Designing a nanobody against an RDD domain-containing protein

How does a binder cover greasy side chains when charged ones lie right beside them? This helical site on the RDD domain-containing protein of Loigolactobacillus rennini mixes leucine and methionine, which favor burial, with aspartate, lysine and arginine, which need water or a polar partner.

Target sequence: MTHEDLLLAIKMITHRLRYLRWLQVGLDCLLAYLIWRILVGGLSLKLFWLTITRTRVFFGAFLCGILGYSVRQTRYHYRLNGQHLVDELGQQLNQRECQIVRRFQRY

Starting nanobody: QVQLQESGGGLVQAGGSLRLSCAASGNTLSGFITGWYRQAPGKEREFVAGIDGDLTDYADSVKGRFTISRDNAKNTVYLQMNSLKPEDTAVYYCAAIDIKYRKSYWGQGTQVTVSS

Structure prediction before any mutation:
Amino acid sequence: MTHEDLLLAIKMITHRLRYLRWLQVGLDCLLAYLIWRILVGGLSLKLFWLTITRTRVFFGAFLCGILGYSVRQTRYHYRLNGQHLVDELGQQLNQRECQIVRRFQRY
Amino acid sequence: QVQLQESGGGLVQAGGSLRLSCAASGNTLSGFITGWYRQAPGKEREFVAGIDGDLTDYADSVKGRFTISRDNAKNTVYLQMNSLKPEDTAVYYCAAIDIKYRKSYWGQGTQVTVSS
Repeated sequence: MTHEDLLLAIKMITHRLRYLRWLQVGLDCLLAYLIWRILVGGLSLKLFWLTITRTRVFFGAFLCGILGYSVRQTRYHYRLNGQHLVDELGQQLNQRECQIVRRFQRY
Repeated sequence: QVQLQESGGGLVQAGGSLRLSCAASGNTLSGFITGWYRQAPGKEREFVAGIDGDLTDYADSVKGRFTISRDNAKNTVYLQMNSLKPEDTAVYYCAAIDIKYRKSYWGQGTQVTVSS
């Protein structure tokens, strides 16, 4: 790959990682809210309507966890691919190229 | 493997417009980062625009004048060049980048000439 191809790929991976980081934060916050709601909402054991509601919250939390895991795996793969590209780019970088690499490394 | 064929170059007057096309064969472009580069006589090749899914990036010199897009049904990437200037005169190259295998593929280039 040429020098300019590597820089373009690193910039695009950085944009993807930034998006995925915000998505991960959102999923983590949602999961935390659902767990809190399960703990607070466990005051009554017998109402049929409350049992259905708690089942929906448990199912939602499970799906949120699966999605969170999937996002974490996707972020890991992008970071690994991006680091390989940075290694191919080499050590002799001008100021602009160094800034591009530092933006990638934030994530 | 993917093969890239550029088209749409030619002669145009300053302030005019051209649309470059980059048709791919052998594989779909949907898994690739695709970009346009240009090389003027006596100058180094420079980045013009890139697209990866819904993300786009442009060189500062062309931002606001050029638009990159992709048609997955036709497996083709377009570069709409508006408000052309004589300094845009160059050979324009289409490139496709496979991050997974760390390979890039290039077309043969198409000449764009902007007269004053």

Every structure here, and every gain, loss or tie, is computed rather than measured. Numbering is sequential along each chain, not by an antibody scheme. Each round mutates the best nanobody so far, called the parent sequence.

What happens to binding if we go with I33→L, G53→E and D57→P?

Prediction: It gets far weaker, and the parent sequence stays. In the parent, CDR1's I33 rests on target L8, A9 and M12, while CDR2's D57 pairs with target K11. Proline cannot keep that salt bridge, but the variant has no reliable bound structure to show which mutation matters.

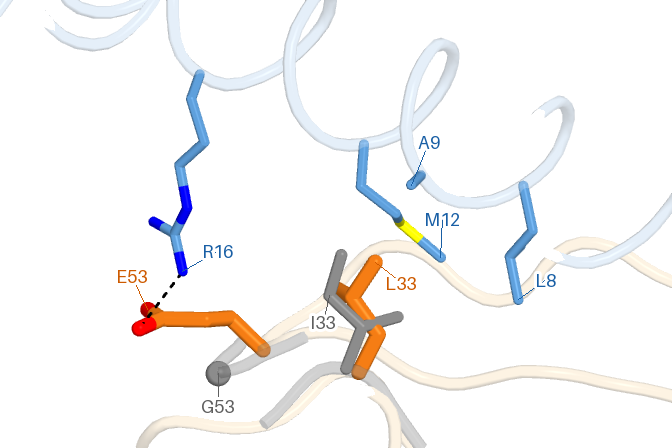
I33→L and G53→E near target L8, A9, M12 and R16, with old side chains gray, new ones orange and target residues blue. The close-ups each come from a single predicted structure, whose polar contacts are dashed; the text follows the consensus of the predictions, so the two can differ.

In what direction, if any, would G50→V, A95→I, I99→L and S104→T move binding?

Prediction: Downward, so none is kept. Binder G50 and A95 lie just within reach of the target, and larger residues may crowd it or disturb the hydrogen bond from CDR3's S104 to target D5. The variant cannot be placed confidently enough to tell.

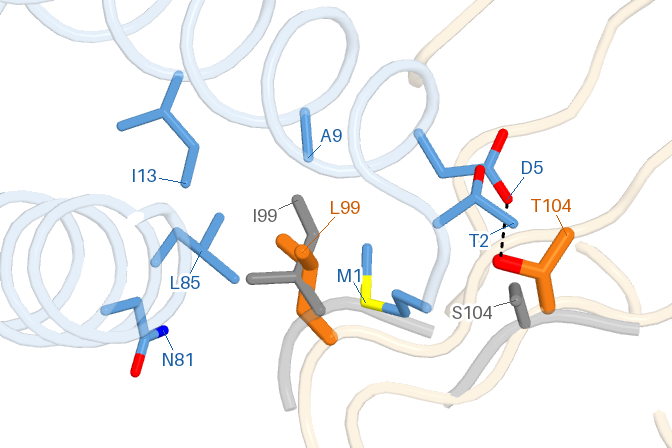
I99→L and S104→T near target D5, I13 and N81.

With G35→A, G53→R, L55→I and I99→T, is the nanobody a stronger binder than the parent sequence, or a weaker one?

Prediction: Neither; it binds about equally, and the parent stays. Binder I55 adds target M12 to its contacts with H15 and R16. However, R53 brings a positive charge near target R16, and T99 gives up packing against target I13 and N81. Gains and losses may cancel.

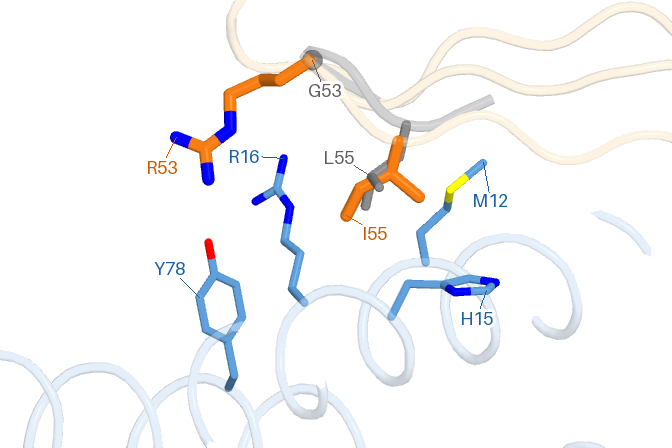
L55→I and G53→R near target M12, H15 and R16.

Do G35→L, R102→K and S104→N give the target a stronger partner?

Prediction: No, a far weaker one, with no dependable bound model, and it is dropped. The parent's R102 lies against target L85 and pairs with E88. Lysine preserves that charge, so bulk at binder position 35 or a disturbed bond to target D5 may matter more.

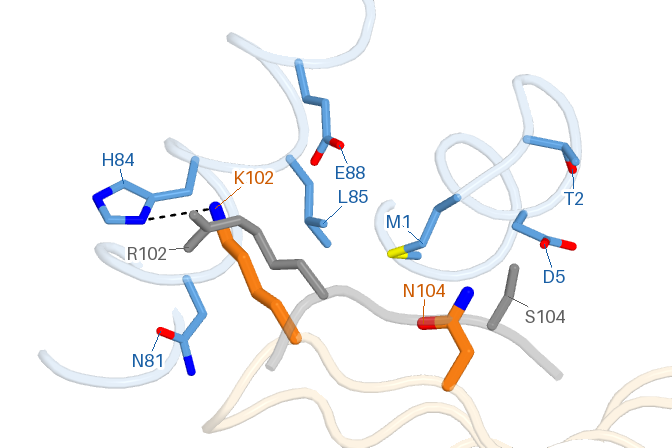
R102→K and S104→N near target D5, L85 and E88.

How would you rate I33→V, L55→P and K100→D for binding?

Prediction: Beneficial, most likely, and this becomes the parent sequence. In CDR3, K100 has no steady partner, whereas D100 hydrogen-bonds to target H77. V33 keeps target L8 and M12 but loses A9, P55 holds only target H15, and I99 leaves target N81. The new bond may outweigh the lost packing, though this round does not isolate it.

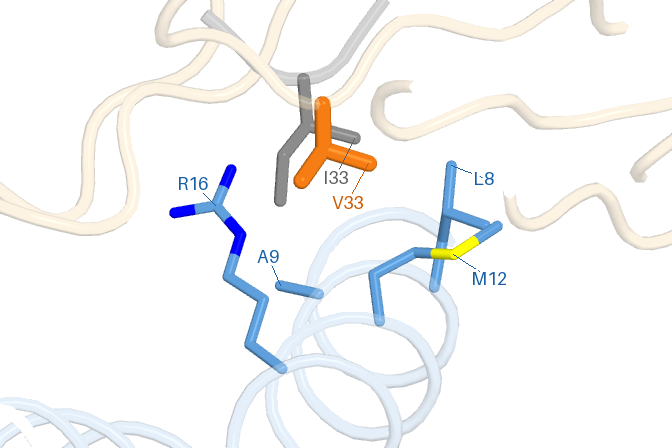
I33→V near target L8, A9, M12 and R16.

What effect do G31→A, G35→Q and D52→F have on affinity?

Prediction: Affinity drops sharply, and the parent stands. CDR2's D52 sits against target M12 and forms a salt bridge with R16, which phenylalanine cannot do. That is a plausible cost, although no trustworthy complex emerges to confirm it.

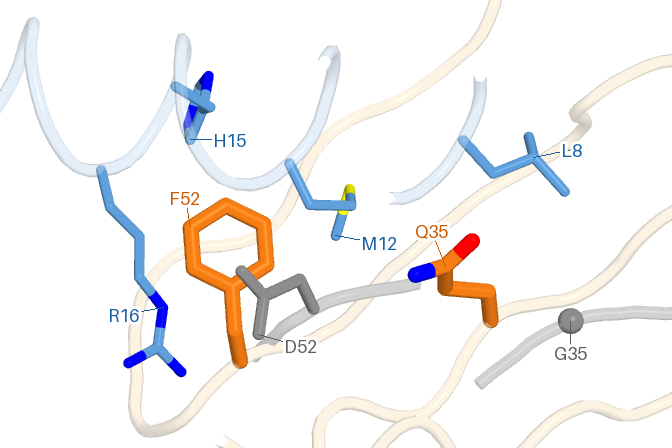
D52→F and G35→Q near target L8, M12 and R16.

What happens to binding with I51→S, P55→F and I97→L?

Prediction: It gets weaker, so these are discarded. F55 reaches beyond target H15 to R16 and Y19, and L97 adds target M1 to D5 and L8, while binder R102 slips off target H84. The contacts do not readily explain the decline. Serine at 51 might loosen the nanobody's own core.

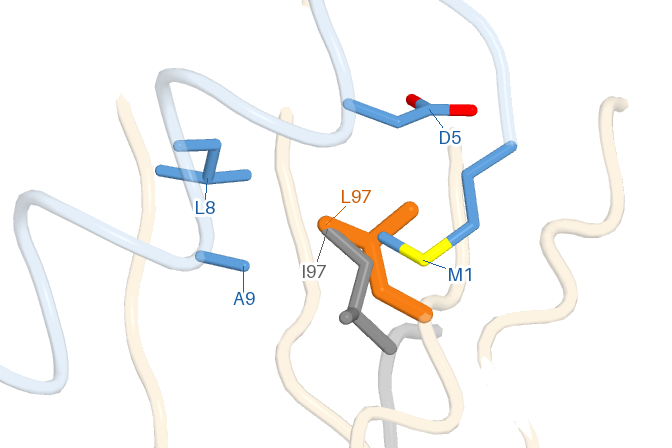
I97→L near target M1, D5, L8 and A9.

Which way, if any, would P55→V alone move binding?

Prediction: Upward, and V55 joins the parent sequence. Proline touches target H15, while valine covers both H15 and M12. Its branched, nonpolar side chain probably suits the methionine, and removing proline's ring may also relax CDR2.

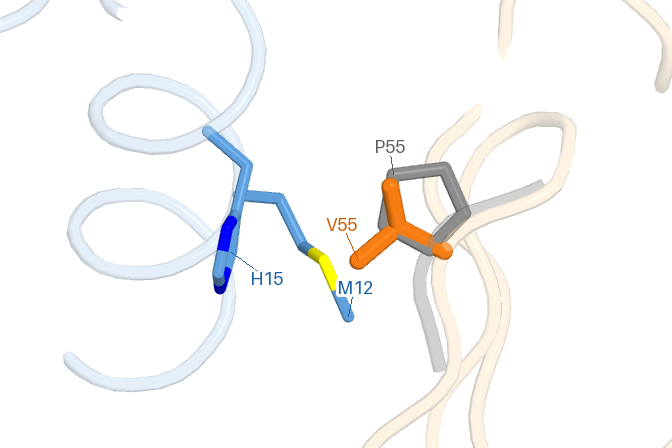
P55→V near target M12 and H15.

Is a variant with V33→I, D52→P, D100→T and R102→N stronger or weaker than the parent sequence?

Prediction: Much weaker, and it is set aside without a credible bound structure. In the parent, D52 pairs with target R16, D100 bonds to target H77, and R102 engages target N81, H84 and L85. Removing these charged side chains together may undo both ends of the interface.

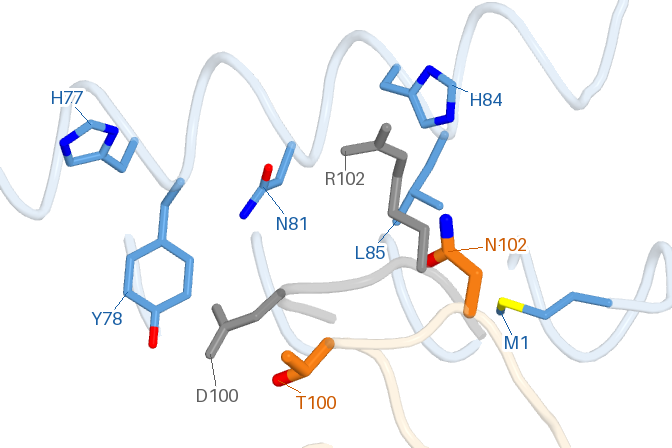
R102→N and D100→T near target H77, N81, H84 and L85.

Would D52→E, A95→R and K103→L give the target a stronger partner?

Prediction: No, a far weaker one, so the parent remains. Glutamate retains the charge that pairs with target R16 but is longer, and arginine adds considerable bulk near target D5. Either could spoil the fit, but the variant's placement is too uncertain to say.

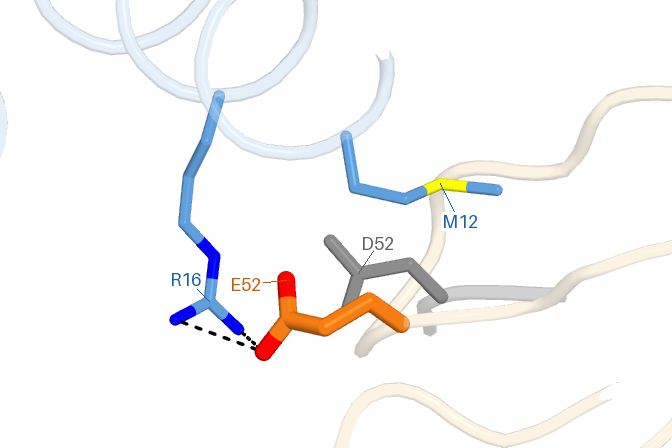
D52→E near target M12 and R16.

How do G31→I, V33→G and T34→S rate as changes to CDR1?

Prediction: Very harmful, most likely, and none is carried forward. Binder position 31 loses its backbone hydrogen bond to target R16, and G33 has no side chain to cover target L8 and M12. Binder Y37 and I97 shift toward that patch and lose their packing on target E4 and D5, perhaps compensating for a hollow.

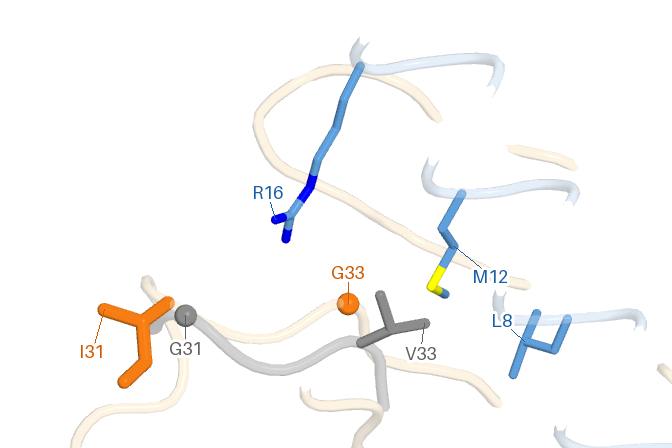
V33→G and G31→I near target L8, M12 and R16.

How does affinity respond to D100→E, R102→Y and S104→R?

Prediction: It falls steeply, leaving the parent in place. Each replaced residue makes a hydrogen bond, to target H77, N81 and D5 respectively. Larger side chains may misalign these bonds, but without a convincing complex the blame cannot be divided.

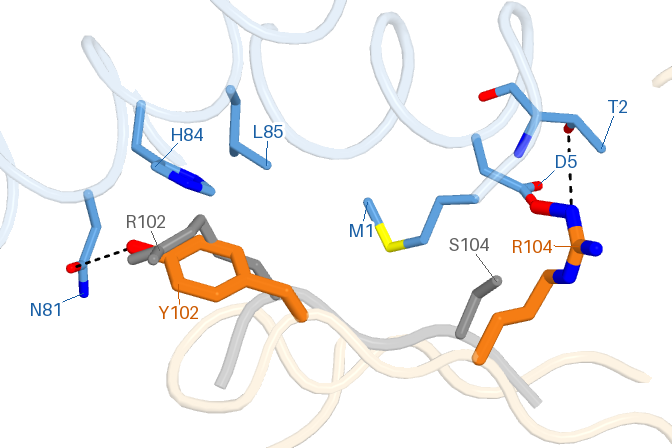
R102→Y and S104→R near target D5, N81, H84 and L85.

What happens to binding if the only mutation is S104→Y?

Prediction: It gets far weaker, with no reliable bound arrangement, and serine stays. Both residues carry a hydroxyl, but tyrosine holds it beyond a large ring. The hydrogen bond to target D5 probably needs a short side chain, which could also help explain the previous round.

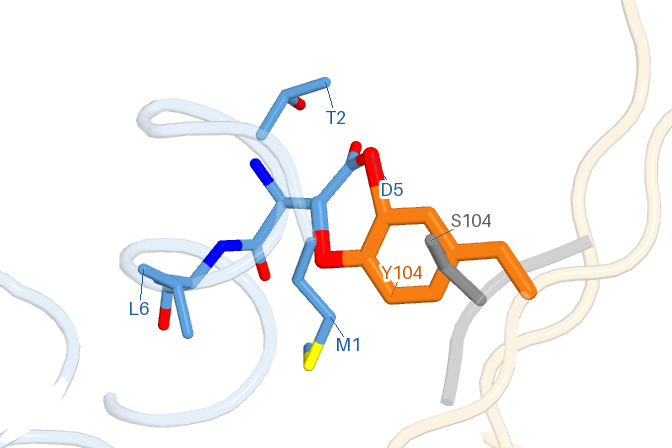
S104→Y near target M1, T2, D5 and L6.

In what direction, if any, do G35→N, A95→E, I99→M and S104→A take binding?

Prediction: Far downward, and the parent is retained. Alanine is small but cannot replace serine's bond to target D5, and E95 would bring a negative charge near that same aspartate. These are inferences from the parent, since the variant finds no clear placement.

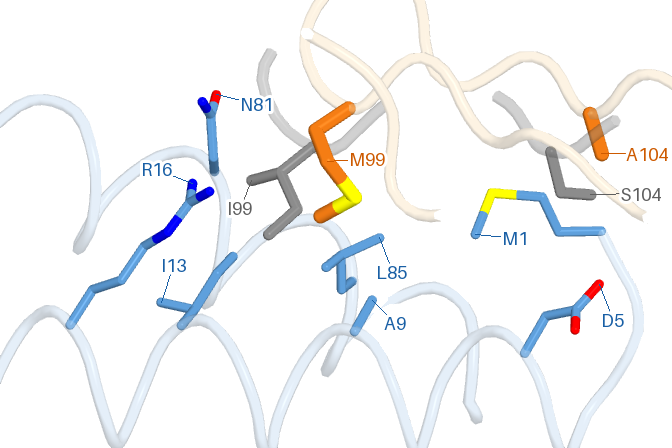
I99→M and S104→A near target D5, A9 and I13.

Does V33→I by itself make a stronger binder or a weaker one?

Prediction: Neither; it binds about equally, so the parent keeps valine. Isoleucine regains target A9 alongside L8 and M12, and binder I99 picks up target R16 and N81. Either branched residue appears to cover this patch adequately, so extra contact need not help.

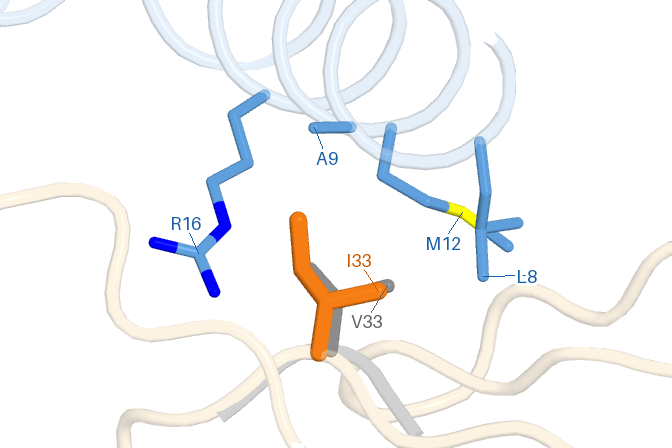
V33→I near target L8, A9, M12 and R16.

Do G31→Y, V33→I, T34→V and R102→Y give the target a stronger partner?

Prediction: Yes, a stronger partner, and all are kept. Like arginine, Y102 bonds to target N81 and lies against H84 and L85, but it also packs against N81. Binder D100 gains a bond to target N81 too, while Y31 loses the backbone bond to target R16 and V34 still only grazes target L8. Since V33→I alone is neutral, the ring at 102 is a plausible, unisolated source of the gain.

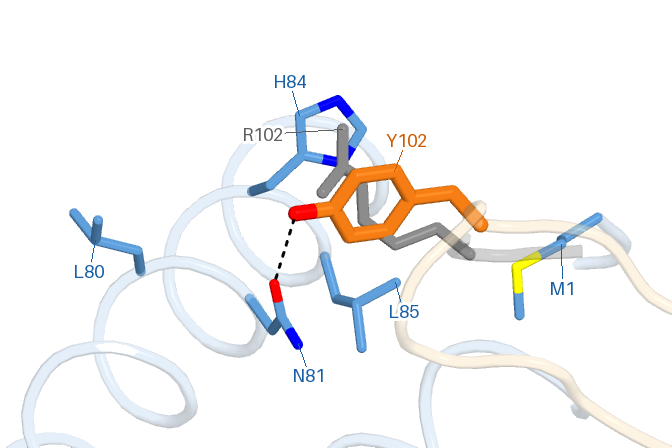
R102→Y near target N81, H84 and L85.

This is the best design overall, predicted to bind far better than the start, with moderate confidence in its modelled interface.

Final sequence: QVQLQESGGGLVQAGGSLRLSCAASGNTLSYFIVGWYRQAPGKEREFVAGIDGDVTDYADSVKGRFTISRDNAKNTVYLQMNSLKPEDTAVYYCAAIDIDYYKSYWGQGTQVTVSS

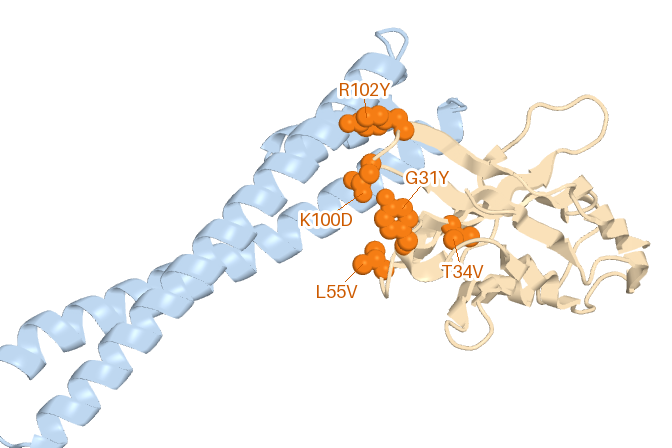
The whole final complex, with the target pale blue, the binder pale orange and side chains that differ from the start as orange spheres.

The predictions favor a nonpolar center over target L8 and M12: isoleucine or valine at binder position 33, valine at 55, and F47 and I97 alongside, with I99 reaching target I13 and Y78. Around it they favor matched polar partners. Binder D52 and D57 pair with target R16 and K11, binder Y37, S104 and W106 bond to target D5, and binder D100 and Y102 engage the target stretch from H77 to L85.

The clearest thing to avoid is a bulky replacement for binder S104. Designs also fare poorly in the predictions when they replace D52, strip the side chain from 33, or put anything larger than alanine at 35 or 95, although those warnings all come from combined mutations.